The surface that this minibinder covers on its target, a CENP-V/GFA domain-containing protein from leotiomyceta, is made mostly of strands and loops, with charged and polar side chains lying beside a more hydrophobic stretch. The 68-residue binder lays its fourth helix across both, with further contacts from its third helix and the loop between them. All structures and binding outcomes here are computed predictions, and none comes from an assay.

Target sequence: MSSGHCLCGGVKVEVSGDPVAVVLRYCLDCRKTSGSTHGLNWVVPGDLVQLEGPSKTFTKLSKAGNPVTNTFCPTCGTTVFRDGPAAPGIKFVKAGIFDGPELLATIKPQGEIFVSRRPVWMSPIEGASQKKEMME

Starting binder: GKREIVNRFIEAIETYDSDLKKEVFREAGGDAEFMFDLLAEWVKENGLDDDDFELMQASVLLIKYQLN

In silico complex, binder last:
């Protein structure tokens, strides 16, 4: 069981199992939703994710026209996860919301995605797979 | 070949056919990294974006999870 919350504590997320993957994504939308150079995502079966509290959503269409929905706290702005019907049964949980010290020790990504967008001053994570994306 | 594998996986996504996804994943040797590489190339060839790749990648991960 992994528990996290938004900055103000009003929106809570519990994950009752292990993610199927932990990935860093350097995509532009991930930068905006995380307020960082990247997003750190737990890829989680959606039936393991419990959401509590007064959240709101924002939906944007992908290039292919697929809806991608961001769930966030409207009070403090923290994004807690993303999902969409084109990947049914999956939630992309923002791992930075988790407080447990064990998670800090085990939150190592197995992969980095959109690495062509990684800032030149950042080094690849040792042992993680490296996936490019054609955003040239 | 590789083209048939990726085309059939995309078809399975578009038609919401989880049995076809599993079938194609097994034909690819159960190799998620191989599927990620094929899907990344598909995204590039079709001018699609980061969210499209993320959704496709998640489909592979879920199928791998369900088959284990």
């Amino acid at each position: 069981m992994s528990s996290g919350h938004c900055l103000c504590g009003g929106v809570k997320v519990e994950v009752s199992g292990d993610p199927v993957a932990v990935v860093l994504r350097y995509c532009l939308d991930c930068r905006k939703t995380s307020g960082s150079t990247h997003g750190l995502n737990w890829v989680v079966p959606g039936d393991l994710v419990q959401l509590e509290g007064p959240s709101k959503t924002f939906t944007k269409l992908s290039k292919a026209g697929n809806p991608v929905t961001n769930t966030f706290c409207p009070t403090c702005g923290t994004t807690v996860f993303r999902d969409g019907p084109a990947a049914p049964g999956i939630k992309f949980v923002k791992a930075g919301i988790f407080d447990g010290p064990e998670l800090l020790a085990t939150i190592k990504p197995q992969g980095e995605i959109f690495v062509s967008r990684r800032p030149v001053w950042m080094s690849p994570i040792e042992g993680a797979s490296q996936k490019k994306e054609m955003m040239e | 070949g590789k083209r048939e594998i990726v085309n059939r996986f995309i078809e399975a996504i578009e038609t919401y056919d989880s049995d076809l996804k599993k079938e194609v994943f097994r034909e690819a040797g159960g190799d998620a990294e191989f599927m990620f590489d094929l899907l990344a190339e598909w995204v590039k060839e079709n001018g699609l974006d980061d969210d499209d790749f993320e959704l496709m990648q998640a489909s592979v991960l879920l199928i791998k999870y369900q088959l284990n």

Each step makes one replacement in the running best, which is at first the starting binder, and is judged against it.

## Step 1: L62Y

Binder L62, on helix 4, rests against target G89 and I90. Computed for L62Y: tighter binding to the target.

The tyrosine keeps the same partners, and neighboring binder L61 picks up a contact with target V20. Glycine leaves its backbone exposed, and a flat ring of this size may cover that shallow surface better than a branched leucine. L62Y joins the running best.

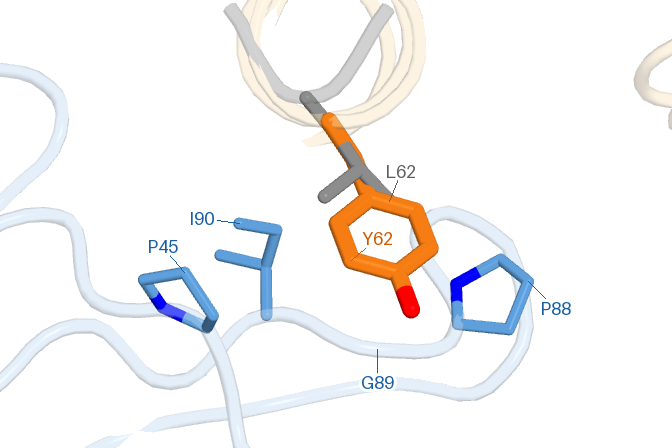
L62Y beside target P45, P88, G89 and I90, with the old side chain gray, the new one orange and target residues blue. Throughout, dashed lines are the polar contacts of just the one model drawn; only those that persist from model to model count as bonds in the text.

## Step 2: G47S

Binder G47, in the loop before helix 4, only grazes target K63. With G47S included, the binder is predicted to track the running best closely.

S47 makes a backbone hydrogen bond to K63, and binder I13 meets target A86. An exposed hydrogen bond often just replaces one to water, which could be why nothing is gained. Glycine stays.

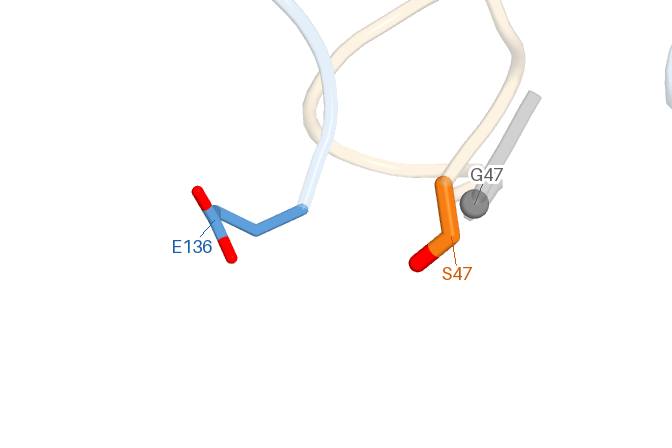
G47S, shown with target E136.

## Step 3: D52G

Binder D52, early in helix 4, hydrogen-bonds to target S62 and N66 and to the backbone of A64, against which it also rests. As far as predicted binding goes, D52G is severely detrimental.

The variant cannot be placed reliably on the target, so its contacts are unknown. Glycine has no side chain to accept those hydrogen bonds and tends to loosen helices, and either effect could contribute. D52 is retained.

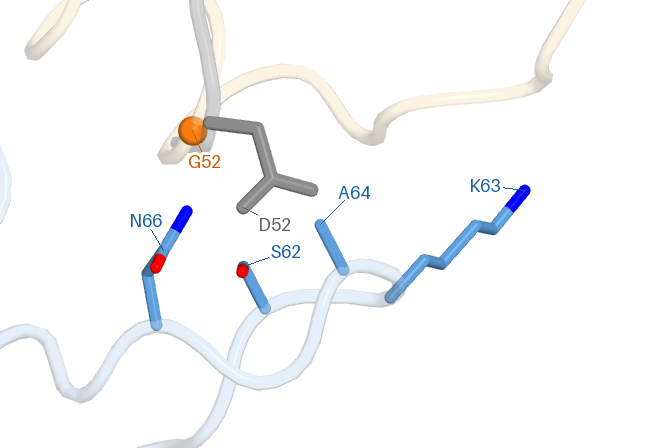
D52G beside target S62, K63, A64 and N66.

## Step 4: D52M

This replacement puts methionine in place of the same binder aspartate, which is held by target S62, A64 and N66. For binding to the target, D52M is predicted to be very harmful.

Again no trustworthy bound arrangement emerges. Methionine suits a helix well, so flexibility alone is an unlikely explanation for both results. More probably, this target loop needs a compact hydrogen-bond acceptor. The running best keeps D52.

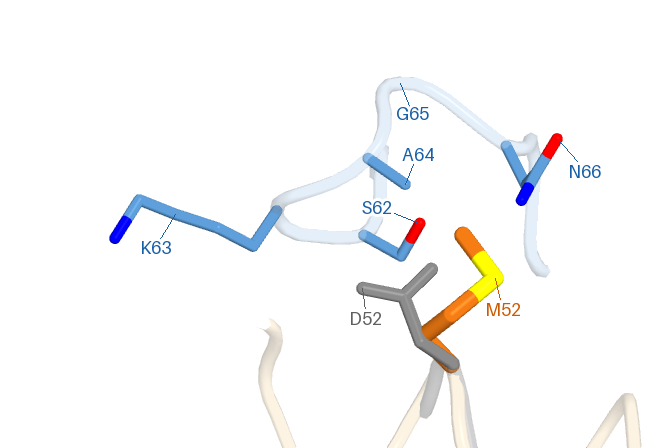
D52M, laid onto the earlier design's pose, with target S62, K63, A64, G65 and N66.

## Step 5: D50E

Binder D50, at the start of helix 4, lies against target C27 and F114. The D50E replacement leaves modelled affinity about where it was.

Glutamate keeps those contacts and makes a backbone hydrogen bond to target R25. It also comes near the like charge of target D29, while binder E54 loses its hydrogen bond to target N41. Gains and losses may cancel, and D50 remains.

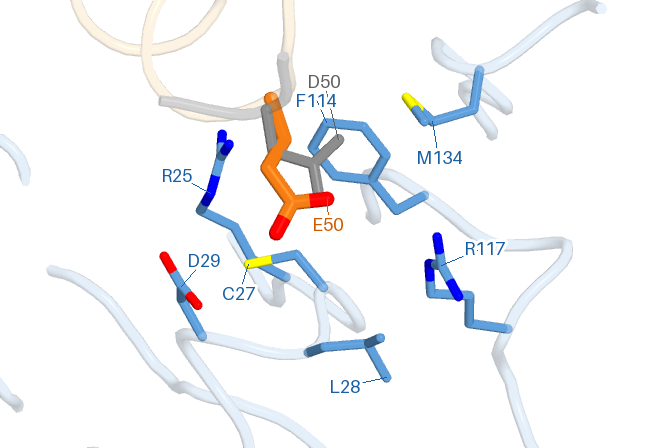
D50E among target R25, C27, D29, F114 and R117.

## Step 6: D51Y

Binder D51, on helix 4, touches target S62 and V68 and forms a salt bridge with R82, while sitting close to the target's negatively charged D29. Computed for D51Y: weaker binding to the target.

Tyrosine hydrogen-bonds to D29 and presses against target D29, K60, S62, V68 and R82, but the salt bridge is gone. Elsewhere, binder A40 meets target M134, binder D50 approaches the like charge of D29, and binder E54 loses its bond to target N41. The bulky ring probably disturbs the surrounding polar network, and it is not carried forward.

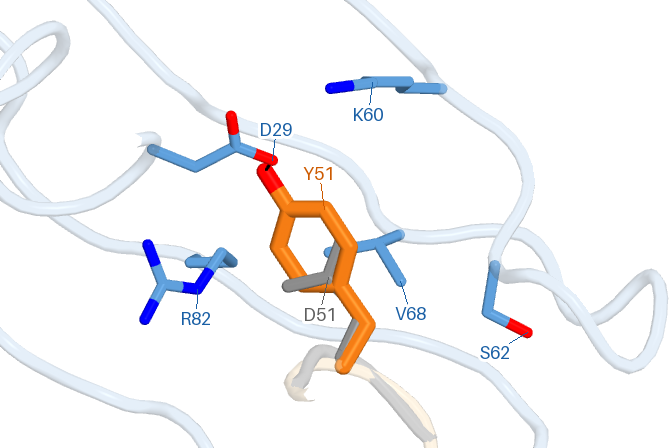
D51Y among target D29, K60, S62, V68 and R82.

## Step 7: Y16E

Binder Y16, in a loop, brushes target P85. With Y16E in place, the binder is expected to perform much like the running best.

The glutamate makes no lasting contact with the target. Giving up so light a touch apparently costs little, as is common at the rim of an interface. Y16 stays.

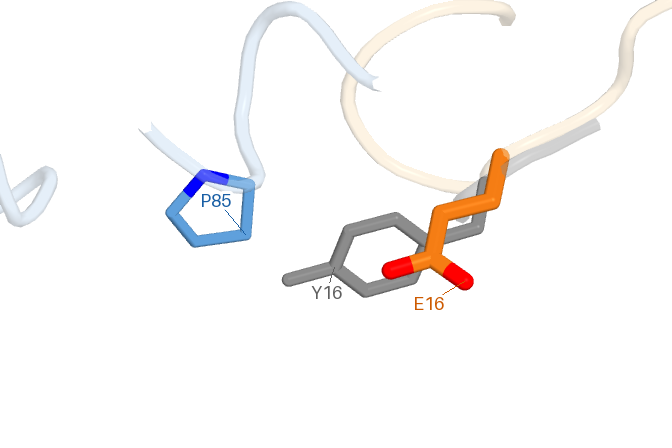
Y16E near target P85.

## Step 8: F53V

Binder F53, on helix 4, lies against target I113 and F114 in the starting model but has no consistent target contact in the running best. As far as binding the target goes, F53V is computed to be detrimental.

Valine touches F114. Binder I13 meets target A86, and binder D50 and D51 gain salt bridges to target R117 and K60 respectively, while binder L55 loses contact with target A87. These changes do not readily explain the decline, though valine's β-branched side chain is generally less favorable in a helix. F53 is kept.

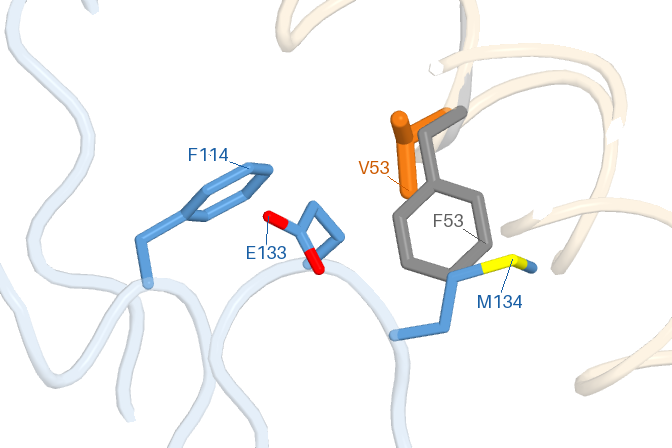
F53V beside target F114, E133 and M134.

## Step 9: D51N

Here an amide replaces the carboxylate of binder D51, which pairs with target R82, touches S62 and V68, and lies near the like-charged D29. For binding to the target, D51N is predicted to be beneficial.

Asparagine hydrogen-bonds to both D29 and R82 and keeps the packing, although binder D52 loses its bond to target N66. Tyrosine also removed the charge, so the likely advantage is relief of repulsion in a side chain that still fits the space. D51N joins L62Y in the running best.

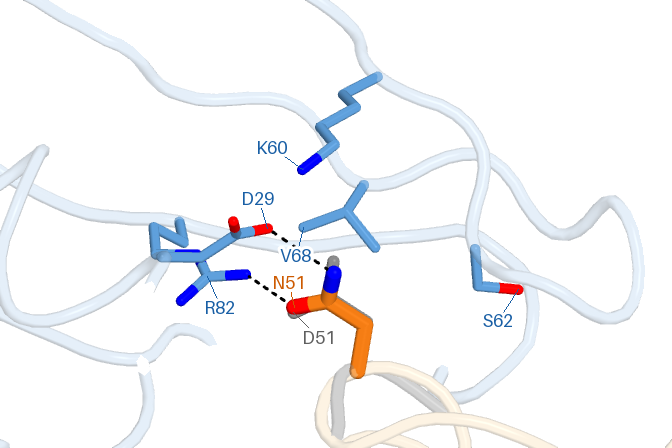
D51N among target D29, K60, S62, V68 and R82.

## Step 10: D50L

Binder D50 still lies against target C27 and F114, both hydrophobic, as leucine is. The D50L replacement greatly compromises predicted affinity.

No dependable model of the complex results, so there are no new contacts to read. Since glutamate was tolerated, the position may need an acidic or at least polar residue despite its neighbors. Negative charge generally stabilizes the first turn of a helix, which offers one possible reason. D50 is retained.

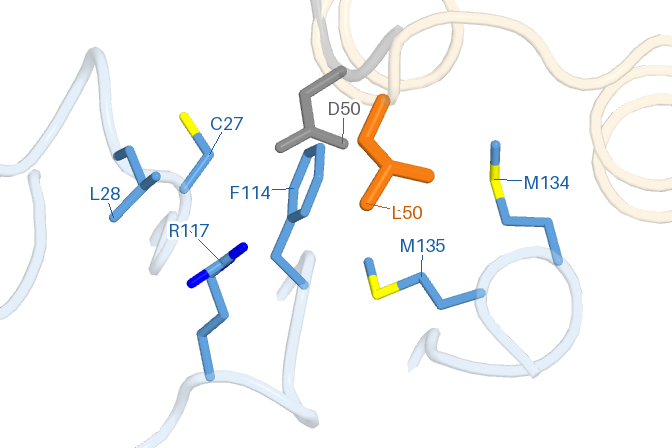
D50L among target C27, L28, F114, R117, M134 and M135.

## Step 11: Y16R

In the current running best, the binder's loop residue Y16 rests on target P85. Computed for Y16R: essentially unaltered binding.

Arginine only skims P85. With both charges tolerated here, this side chain seems to contribute little to the interface. The running best is unchanged.

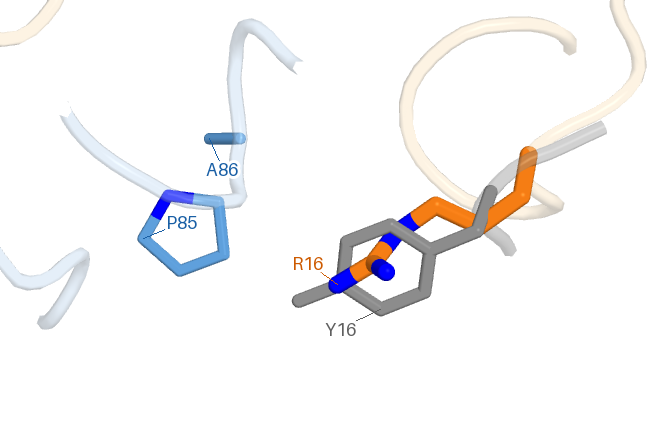
Y16R near target P85 and A86.

## Step 12: S59N

Binder S59, midway along helix 4, hydrogen-bonds to the backbone of target A86. As long as S59N is included, the binder is predicted to outbind the running best.

Asparagine bonds to the same backbone, while binder Y16 and Y62 lose contacts with target P85 and P88 respectively. The contacts do not account for the gain, though the longer side chain might reach A86 with better geometry. S59N is carried forward with L62Y and D51N.

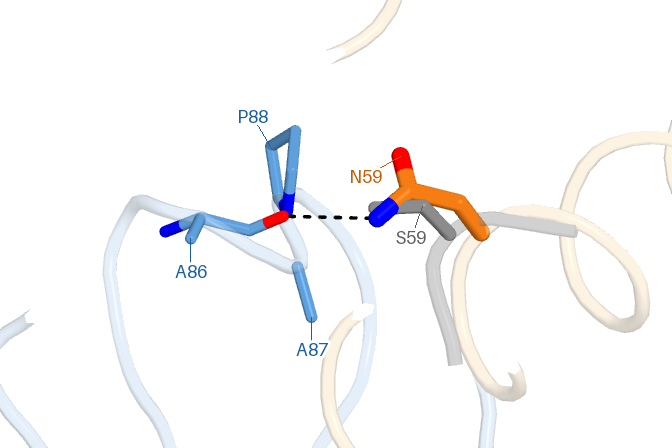
S59N beside target A86, A87 and P88.

## Step 13: F36L

Binder F36, on helix 3, makes only glancing contact with target K131. As far as modelled binding goes, F36L is detrimental.

Leucine touches K131 just as lightly, but on helix 4 binder L61 loses its contact with target V43. Nothing local explains the result; perhaps the phenylalanine helps hold the binder's helices in position. F36 stays.

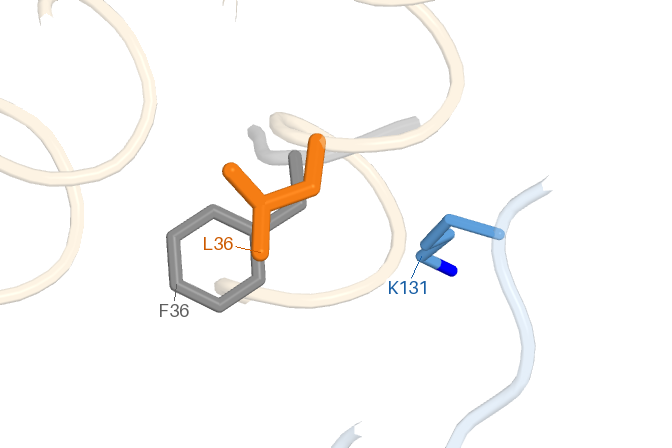
F36L beside target K131.

## Step 14: Y62Q

Binder Y62 covers target G89 and I90. For binding to the target, Y62Q is computed to be harmful.

Glutamine keeps the I90 contact and hydrogen-bonds to the backbone of target P88, and binder D52 regains its bond to target N66. The packing on G89 is lost, however, and the added bonds apparently cannot make up for the ring. Y62 is kept.

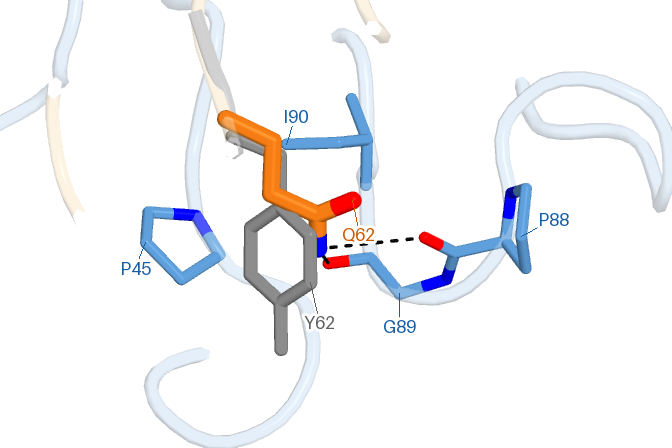
Y62Q beside target P45, P88, G89 and I90.

## Step 15: K44R

Binder K44, on helix 3, scarcely reaches target M134. The K44R replacement spares predicted affinity, leaving it about the same.

Arginine settles against target M135. The charge is conserved, and the new contact is probably too peripheral to matter. K44 remains.

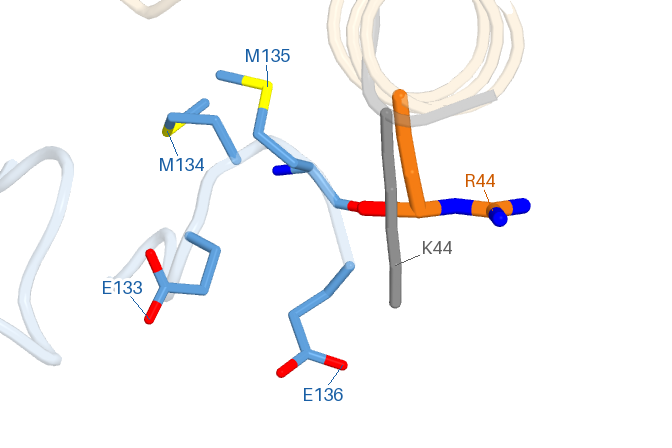
K44R near target E133, M134, M135 and E136.

## Step 16: Y62W

This replacement enlarges the ring of binder Y62, which lies over target G89 and I90. Computed for Y62W: weaker binding to the target.

Tryptophan touches target P45 and I90 but no longer G89. Set beside leucine and glutamine, this suggests that the site favors a ring of the size to cover G89 and I90 together, and that more bulk does not help. Y62 stays.

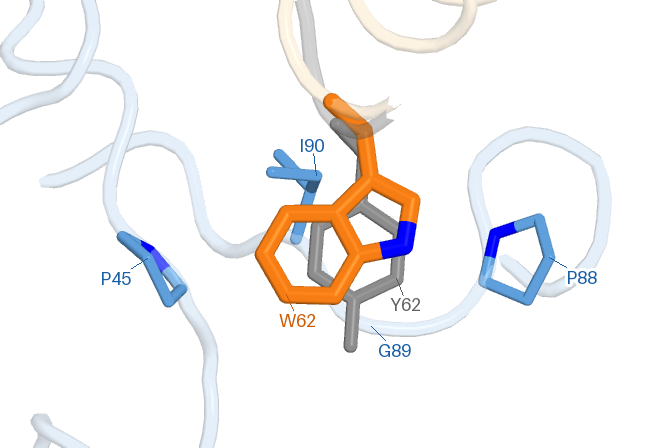
Y62W beside target P45, P88, G89 and I90.

## The resulting binder and what the target wants

The best design overall carries D51N, S59N and L62Y. It is predicted to bind far better than the starting binder, and its interface is modelled with confidence.

Final binder: GKREIVNRFIEAIETYDSDLKKEVFREAGGDAEFMFDLLAEWVKENGLDDNDFELMQANVLYIKYQLN

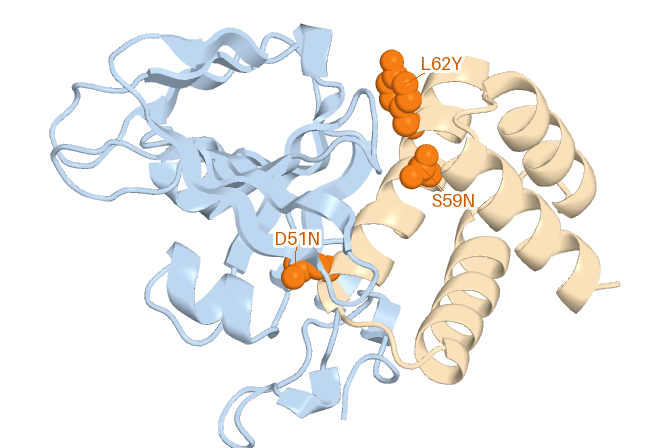
The whole final complex, with the target pale blue, the binder pale orange and the side chains from D51N, S59N and L62Y as orange spheres.

At the start of helix 4, the predictions favor closely matched polar side chains: an acidic residue at binder position 50, a small neutral amide at 51 between target D29 and R82, and aspartate at 52 for the target loop around S62 and A64. Farther along, they favor asparagine at 59 facing the backbone of target A86, and tyrosine at 62 over target G89 and I90.

Other binder positions carry the modelled interface but were not varied. E54 pairs with target R25 and R82, and binder E33 and D37 pair with target K131. Binder L48 and D49 hold the loop around target K63, while binder L55, A58, L61 and Y65 cover the hydrophobic stretch.

The predictions are indifferent to the replacements tried at binder positions 16, 44 and 47. They disfavor shrinking F36 or F53, putting a bulky ring at 51, and exchanging Y62 for glutamine or tryptophan. Most strongly, they disfavor trading the carboxylate at 50 or 52 for a nonpolar residue.